# Shaping a minibinder for a CopG family protein

Our target is a ribbon-helix-helix protein of the CopG family, from Pseudoclavibacter.

Target sequence: MSTPATSREAAHVLLDAVSVTEVSPDAAALAYERLVEVGAFVVQVEQGQGLDSDGDPDAEPPADGGPNQVKVNIELSNLLHANYMTLDWLIEELAHARDTTRDDIIIALREHLDSVAAK

Starting binder: SIADRYRVRVDVDLDRGTINILITPESVDEEEYDFARRAANAAVTSFAATGGKDAEPIRRHSLREIAKL

Computed backbone of the complex, before any changes:
Amino acid sequence: MSTPATSREAAHVLLDAVSVTEVSPDAAALAYERLVEVGAFVVQVEQGQGLDSDGDPDAEPPADGGPNQVKVNIELSNLLHANYMTLDWLIEELAHARDTTRDDIIIALREHLDSVAAK
Amino acid sequence: SIADRYRVRVDVDLDRGTINILITPESVDEEEYDFARRAANAAVTSFAATGGKDAEPIRRHSLREIAKL
């Protein structure tokens, strides 16, 4: 289900969330809803009985039907791809702007992230 | 009330980027419509809170979430 169009749309949703974080207390909730809407974070819900049955041919069917279950499937591939595309472009552009290499930018970013986590 | 009135199974497939969360009530008298919404929310919230990498943290969190009401 990973497609370039869906991954591009997911990247736009993340950029919109960043651009409004300072002025919108709901920015994260809106980003979540938009990621679901564009298909970058897929949640599929199935409801019914016997969802934990593995199709065992020797098993007798339950006489009373059993409890109503809910199965939730979560799919993340387009969101991960969107993150990869965004980081790849930003690292390349920043390396160019600073007249340095991608590796130098990556090292600097790792050091920044480590310093934030240490606080 | 705090209850073990639910059972949760979790499968994580990192190669496909998919996670399956199955929530089962202990009795058949749960209201189907309300249970589906609460169960889906519990599963998604638990994935977000735990990072989605390991099945047992997701299972434990989902069980706690669905049991709150």
């Amino acid at each position: 289900m990973s497609t370039p169009a869906t991954s591009r749309e997911a990247a736009h949703v993340l950029l919109d969330a960043v651009s409004v974080t300072e002025v919108s207390p709901d920015a994260a909730a809106l980003a979540y809803e938009r990621l679901v809407e564009v298909g970058a974070f897929v949640v599929q819900v199935e409801q019914g009985q016997g969802l934990d049955s593995d199709g065992d041919p020797d098993a007798e069917p339950p006489a009373d039907g059993g409890p109503n279950q809910v199965k939730v499937n979560i799919e993340l591939s387009n969101l991960l791809h969107a993150n990869y595309m965004t980081l790849d472009w930003l690292i390349e552009e920043l390396a160019h702007a600073r007249d340095t290499t991608r590796d130098d930018i990556i090292i600097a970013l790792r050091e920044h992230l480590d310093s934030v986590a240490a606080k | 009330s705090i209850a073990d009135r639910y059972r949760v199974r979790v499968d994580v497939d990192l190669d496909r980027g998919t996670i399956n969360i199955l929530i089962t009530p202990e009795s058949v008298d749960e209201e189907e419509y309300d249970f589906a919404r609460r169960a889906a929310n519990a599963a998604v919230t638990s994935f977000a809170a735990t990072g989605g990498k390991d099945a047992e943290p997701i299972r434990r969190h989902s069980l706690r979430e669905i049991a709150k009401l």

Every structure here is predicted, and every outcome comes from scoring a modelled interface, with nothing measured.

## The first helix and the loop beyond it

We begin with Asn41→Arg/Thr45→Ile, in the binder's first helix, where neither original residue keeps steady contact with the target. The variant is predicted to bind more tightly and becomes the best design so far. Arg41 now rests against target Ala29. Elsewhere, binder Ile19 settles against target Ile74 and Leu76, and binder Tyr33 hydrogen-bonds to target Gln47. Arginine's reach may help, but we cannot divide the credit between the mutations.

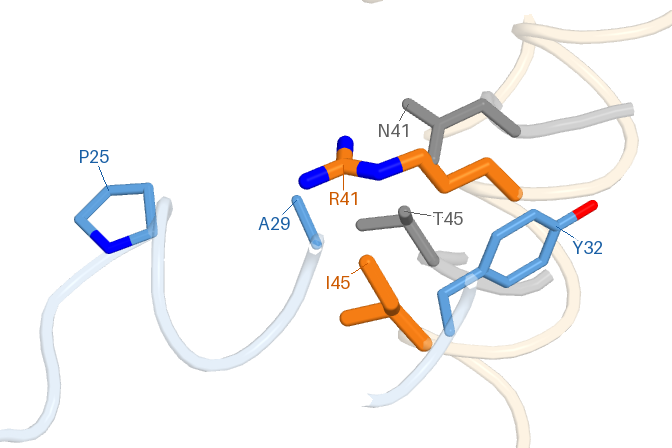
Asn41→Arg/Thr45→Ile near target Pro25, Ala29 and Tyr32, with old side chains gray, new ones orange and target residues blue. Here and below, any dashes link polar atoms that lie close in one sampled model; the discussion ignores those that don't recur across predictions.

Next comes Ala48→Ile/Lys53→Phe, which puts larger hydrophobic groups at a helix position and a loop position, both without lasting target contacts. By the score, this is far inferior. The binder cannot be placed reliably on the target, so we have no contacts to explain why.

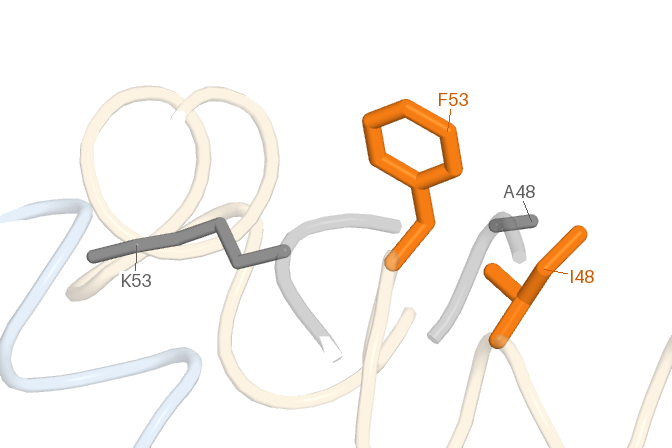
Ala48→Ile/Lys53→Phe laid onto the earlier pose, with no target residue near enough to draw.

## The paired strands and the binder's helices

Now take Ile19→Phe/Leu22→Gln/Tyr33→Leu/Phe35→Met. On the binder's second strand, Ile19 pairs its backbone with target Ile74, and Leu22 touches target Leu51, Asp52, Gln69 and Lys71. From the helix, Tyr33 bonds to target Gln47 and Phe35 meets target Val70. Predicted binding is much weaker, and no trustworthy complex emerges. Disturbing strand and helix contacts together may be more than this interface tolerates.

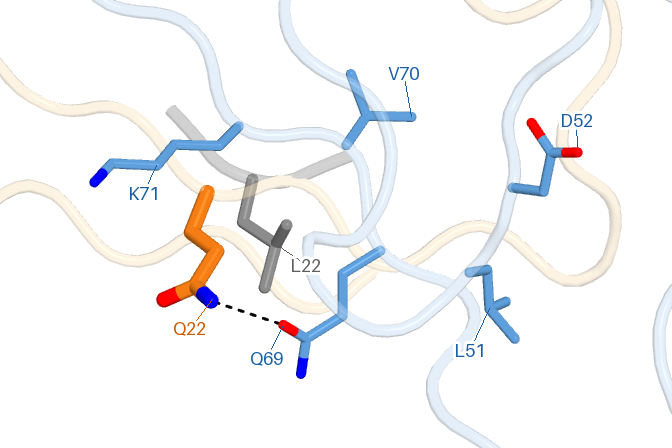
Leu22→Gln beside target Leu51, Asp52, Gln69, Val70 and Lys71.

Arg9→Met/Leu22→Phe/Ile23→Gln/Tyr33→Phe revisits binder Leu22 and Tyr33. It also changes Arg9, which grazes target Asp52 from the first strand, and Ile23, whose backbone bonds to target Val70. This variant is far inferior by the score, and its placement is uncertain. Possible costs include the loss of tyrosine's hydroxyl and a polar glutamine replacing isoleucine, which naturally suits strands.

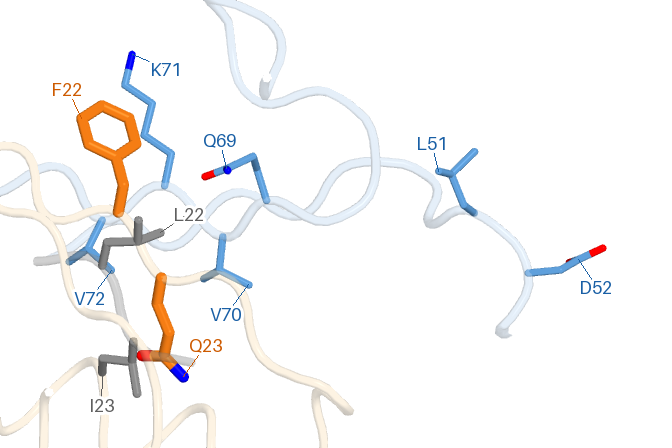
Leu22→Phe/Ile23→Gln with target Leu51, Asp52, Gln69, Val70, Lys71 and Val72.

In the binder's second helix, Pro57→Ala/His61→Arg replaces residues that have no regular partner on the target. The design is predicted to bind more weakly. The new residues have no such partner either, so the contacts leave this result unexplained.

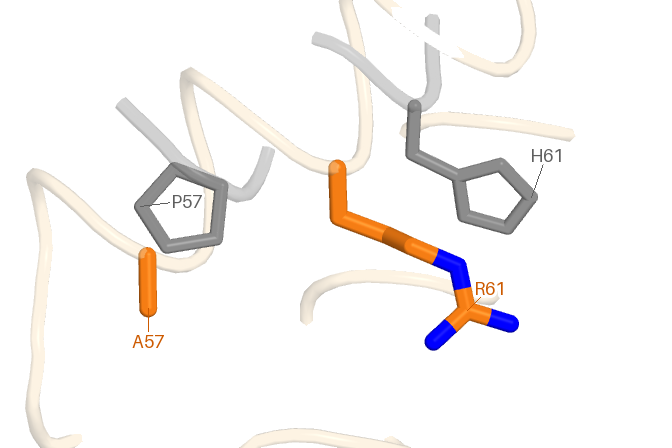
Pro57→Ala/His61→Arg, with no target residue within drawing range.

With Ile19→Ser/Arg41→Ser, we shorten the binder side chain lying against target Ile74 and Leu76, along with the one reaching target Ala29. The result is far inferior by the score, with no dependable bound arrangement. Serine can still form backbone hydrogen bonds, so lost side-chain packing is a plausible cause, at either position or both.

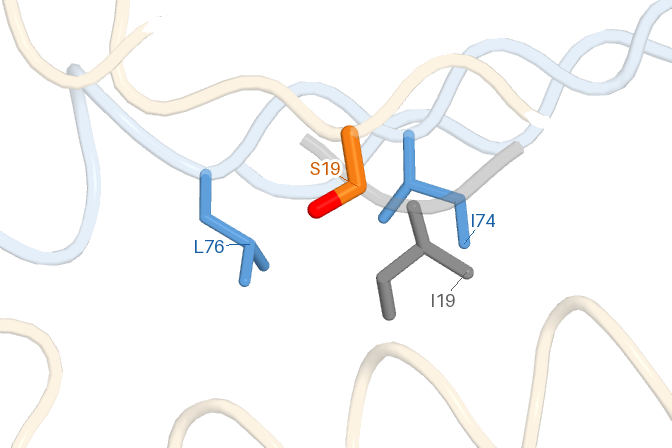
Ile19→Ser next to target Ile74 and Leu76.

Consider Gly17→His/Ile19→Ser/Ile21→Met/Phe35→Met. The binder's Gly17, Ile19 and Ile21 pair with the backbones of target Leu76, Ile74 and Val72, respectively, while Phe35 touches target Val70. The prediction is for much weaker binding, again without a reliable complex. Removing the branched isoleucines may loosen the strand, although no mutation is tested alone. The best design so far still carries only Asn41→Arg/Thr45→Ile.

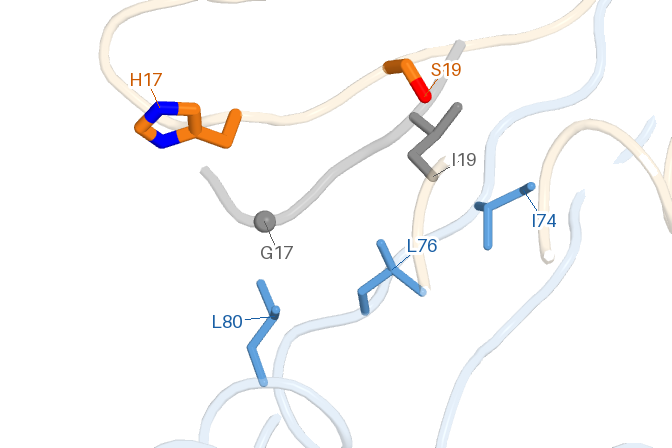
Gly17→His/Ile19→Ser laid onto the earlier pose, beside target Ile74, Leu76 and Leu80.

## The helix face and the loop leading into it

Our next step is Ser27→Arg/Val28→Pro/Glu32→Thr/Ala48→Ile, spanning the loop after the binder's second strand and its first helix. Val28 brushes target Asn68, and the others make no steady contact. This design is predicted to bind much more tightly, and we carry all four mutations forward.

Ile48 nestles among target Leu14, Ala28, Ala31, Tyr32 and Leu35. Binder Pro28 meets target Asn68, Thr32 meets target Val70, and Arg27 stays free. Binder Arg41 also gains a salt bridge to target Glu33. Filling that hydrophobic pocket probably helps, but remember that Ala48→Ile fared badly alongside Lys53→Phe. Its value seems to depend on the rest of the binder.

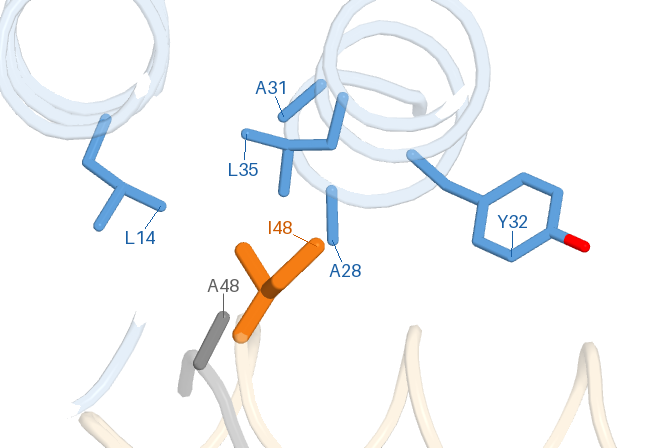
Ala48→Ile among target Leu14, Ala28, Ala31, Tyr32 and Leu35.

From there we try Thr18→Leu/Ile19→Leu/Arg41→Met/Ile48→Tyr. Binder Thr18 skims target Asn73, Ile74 and Glu75, Ile19 lies against the target strand, Arg41 makes the salt bridge, and Ile48 fills the pocket. By the score, the variant is far inferior. Leu19 keeps the old contacts and Leu18 touches target Glu75, but Met41 cannot form a salt bridge. Tyr48 lies outside the pocket, against target Leu79 and hydrogen-bonded to target Asn83. Its ring may be too large for the space isoleucine occupies.

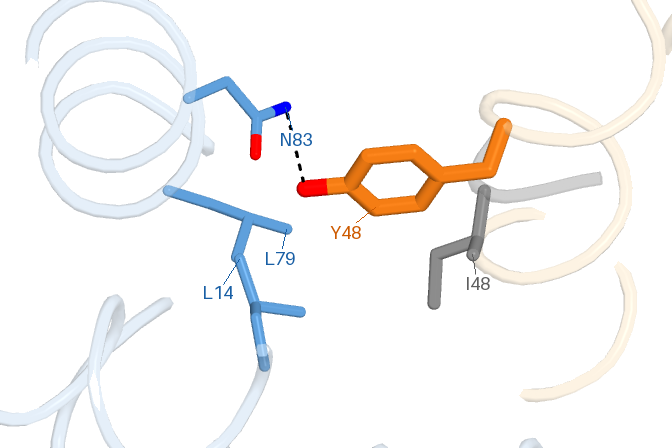
Ile48→Tyr with target Leu14, Leu79 and Asn83.

What about Pro25→Leu/Ala36→Met/Arg41→Tyr/Ala49→Val? At the end of the binder's strand, Pro25 touches target Asn68. Along the helix, Ala36 meets target Val70, Arg41 engages target Tyr32 and Glu33, and Ala49 just reaches target Ala28. Binding is predicted to be much weaker, and the model settles on no convincing placement. Crowding where the alanines sat could contribute, as could the missing positive charge.

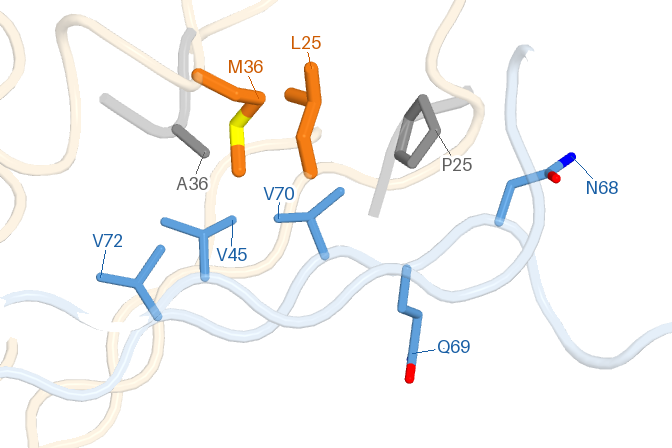
Pro25→Leu/Ala36→Met laid onto the earlier pose, near target Val45, Asn68, Gln69, Val70 and Val72.

Here is a single mutation, Phe47→Trp, at a binder helix position that leans on target Leu76, Leu79 and Leu80. It proves far inferior by the score. Tryptophan keeps Leu76 and Leu80 but loses Leu79, and neighboring binder Ile48 loses target Leu14, Ala31 and Tyr32. The larger ring probably shifts the helix, so added bulk at one position costs packing at the next.

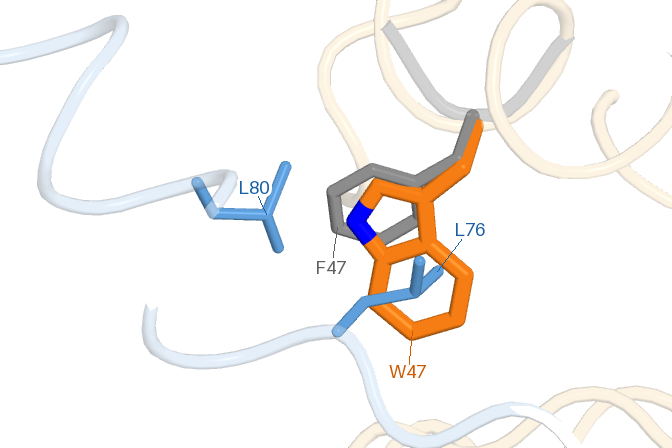
Phe47→Trp against target Leu76 and Leu80.

Glu30→Ser/Ile45→Thr changes a binder loop residue with no steady partner and a helix residue that now covers target Ala28, Ala29 and Tyr32. This pair is predicted to bind far more weakly. Neither new residue holds a contact, binder Ile48 loses target Leu14, and binder Tyr33 loses its hydrogen bond to target Gln47. Threonine may be too small and polar for this patch, though the loop mutation could share the blame.

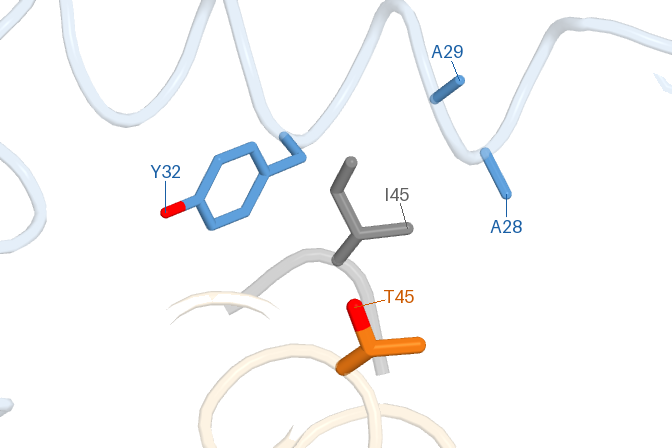
Ile45→Thr beside target Ala28, Ala29 and Tyr32.

In Ala40→Glu/Arg41→Met, the binder's alanine lightly touches target Val43, Val72 and Ile74, while its arginine pairs with target Glu33. The score marks this variant as far inferior. Glu40 hydrogen-bonds to target Tyr32 and presses into those hydrophobic residues, while Met41 keeps Tyr32 but gives up the salt bridge. Burying a charge and removing an ion pair probably cost more than the new contacts return.

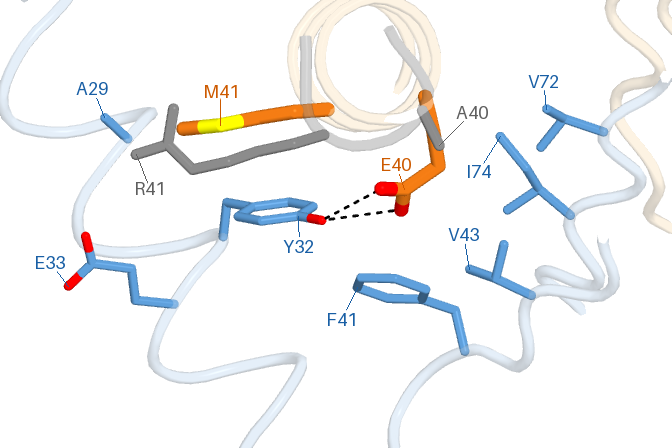
Ala40→Glu/Arg41→Met with target residues including Tyr32, Glu33, Val43, Val72 and Ile74.

## The loop after the first helix

The best design so far is still the one that gained Pro28, Thr32, Arg27 and Ile48. To it we add Lys53→Phe alone, replacing a loop lysine without a stable target contact. The variant is superior by the score, and we keep it. Phe53 reaches target Leu87 and Leu113, likely extending the buried hydrophobic surface. Ile48 and Phe53 fared badly together earlier, so the mutations at binder positions 27, 28 and 32 appear to provide a setting in which they can help.

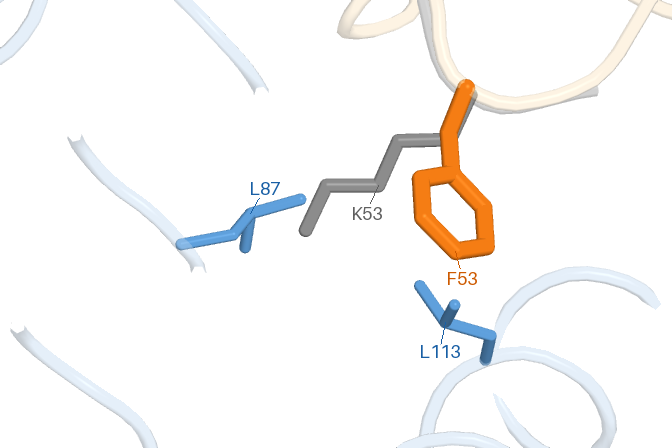
Lys53→Phe near target Leu87 and Leu113.

We follow with Gly17→Arg/Ile19→Val/Ile45→Leu/Gly51→Tyr. Binder Gly17 and Ile19 pair with the target strand, Ile45 covers target Ala28, Ala29 and Tyr32, and the backbone of loop residue Gly51 bonds to target Asn83. Modelled binding becomes much weaker. The strand pairing survives, and Arg17 adds contact with target Ser77 and Leu80. However, Val19 loses target Leu76, Leu45 only skims its patch, and Tyr51 lacks the hydrogen bond. Binder Arg41's salt bridge and some of Ile48's packing also disappear, suggesting a poorly seated helix.

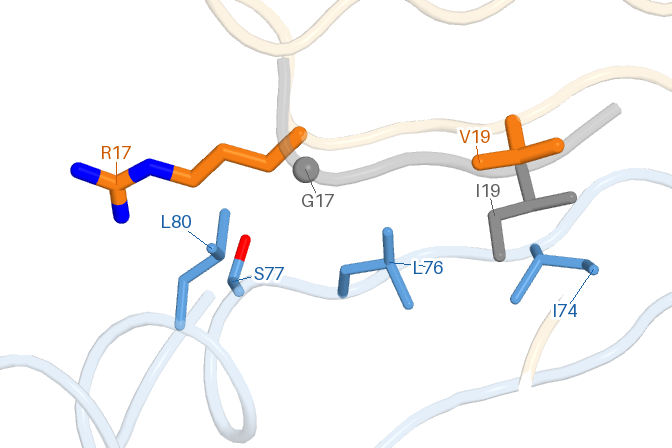
Gly17→Arg/Ile19→Val alongside target Ile74, Leu76, Ser77 and Leu80.

## The strand's edge and the middle of the helix

Leu22→Val trims a binder strand residue lying across target Gln69 and Lys71. The score is essentially unchanged, and we stay with leucine. Valine retains Gln69 and lets go of Lys71, which suggests that this lysine contact contributes little.

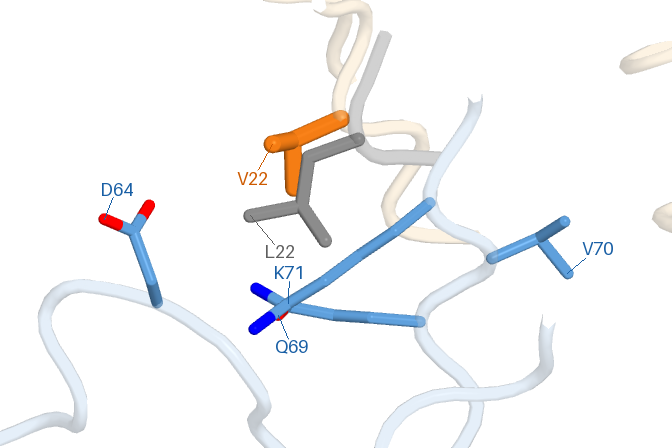
Leu22→Val with target Asp64, Gln69, Val70 and Lys71.

Leu22→Arg/Ala40→Val changes that same leucine and the binder alanine that now sits against target Val43. Predicted binding stays about level, so neither mutation is kept. Arg22 brings a positive charge close to target Lys71. Val40 touches target Val43, Val72 and Ile74, while binder Ile21 loses its packing against Val72. Gains and costs may cancel, or both may be small.

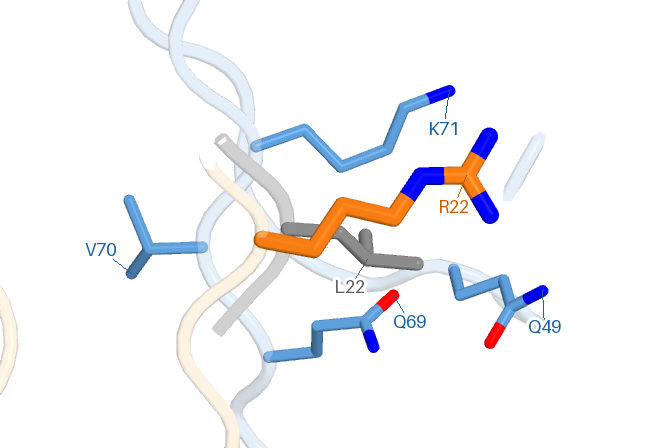
Leu22→Arg near target Gln49, Gln69, Val70 and Lys71.

Now consider Leu14→Val/Arg41→Glu. The binder's own Leu14, in a loop, grazes target Leu80, and Arg41 lies against target Tyr32 while pairing with target Glu33. This variant is predicted to bind more weakly and is set aside. Val14 still grazes Leu80 and Glu41 still meets Tyr32, but the salt bridge is gone. Placing an acid near Glu33 is the likelier cause, although it is not tested alone.

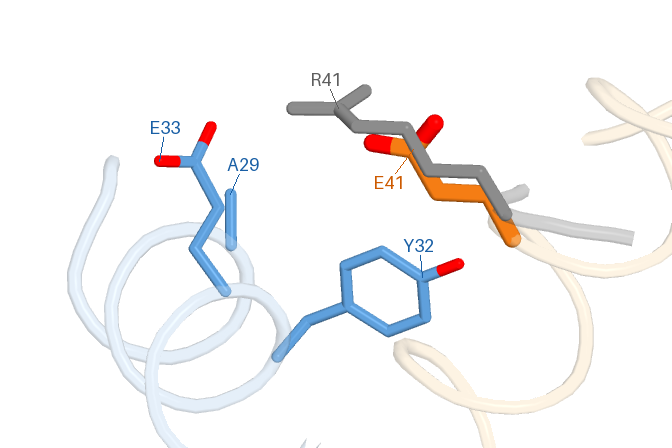
Arg41→Glu beside target Ala29, Tyr32 and Glu33.

## The whole interface

The best design overall carries Ser27→Arg/Val28→Pro/Glu32→Thr/Asn41→Arg/Thr45→Ile/Ala48→Ile/Lys53→Phe. It is predicted to bind far more tightly than the start, and its interface is modelled with confidence.

Final binder: SIADRYRVRVDVDLDRGTINILITPERPDEETYDFARRAARAAVISFIATGGFDAEPIRRHSLREIAKL

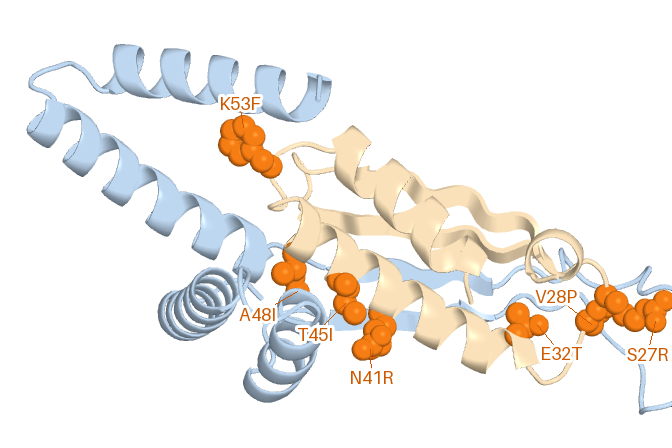
The final complex, with the target pale blue, the binder pale orange and side chains that differ from the start as orange spheres.

So what does this target want? The predictions favor a binder strand whose positions 17, 19, 21 and 23 pair with the backbones of target Leu76, Ile74, Val72 and Val70, with isoleucines at 19 and 21 adding hydrophobic packing. Position 22 appears more forgiving.

Alongside the strand, they favor a helix with closely fitted hydrophobic side chains: Ile45 over target Ala28 and Ala29, Phe47 against the target's leucines, and Ile48 in the pocket by target Tyr32 and Leu35. Polar contacts come from binder Arg41 to target Glu33, Tyr33 to target Gln47, and the Gly51 backbone to target Asn83. Binder Phe53 adds a hydrophobic contact with target Leu87 and Leu113, a benefit seen only with binder Arg27, Pro28 and Thr32 present.

Most clearly, the predictions disfavor tryptophan at binder position 47. With less certainty, because the mutations come in groups, they also argue against tyrosine at 48, small polar residues at 19 or 45, a buried acid at 40, and giving up the positive charge at 41.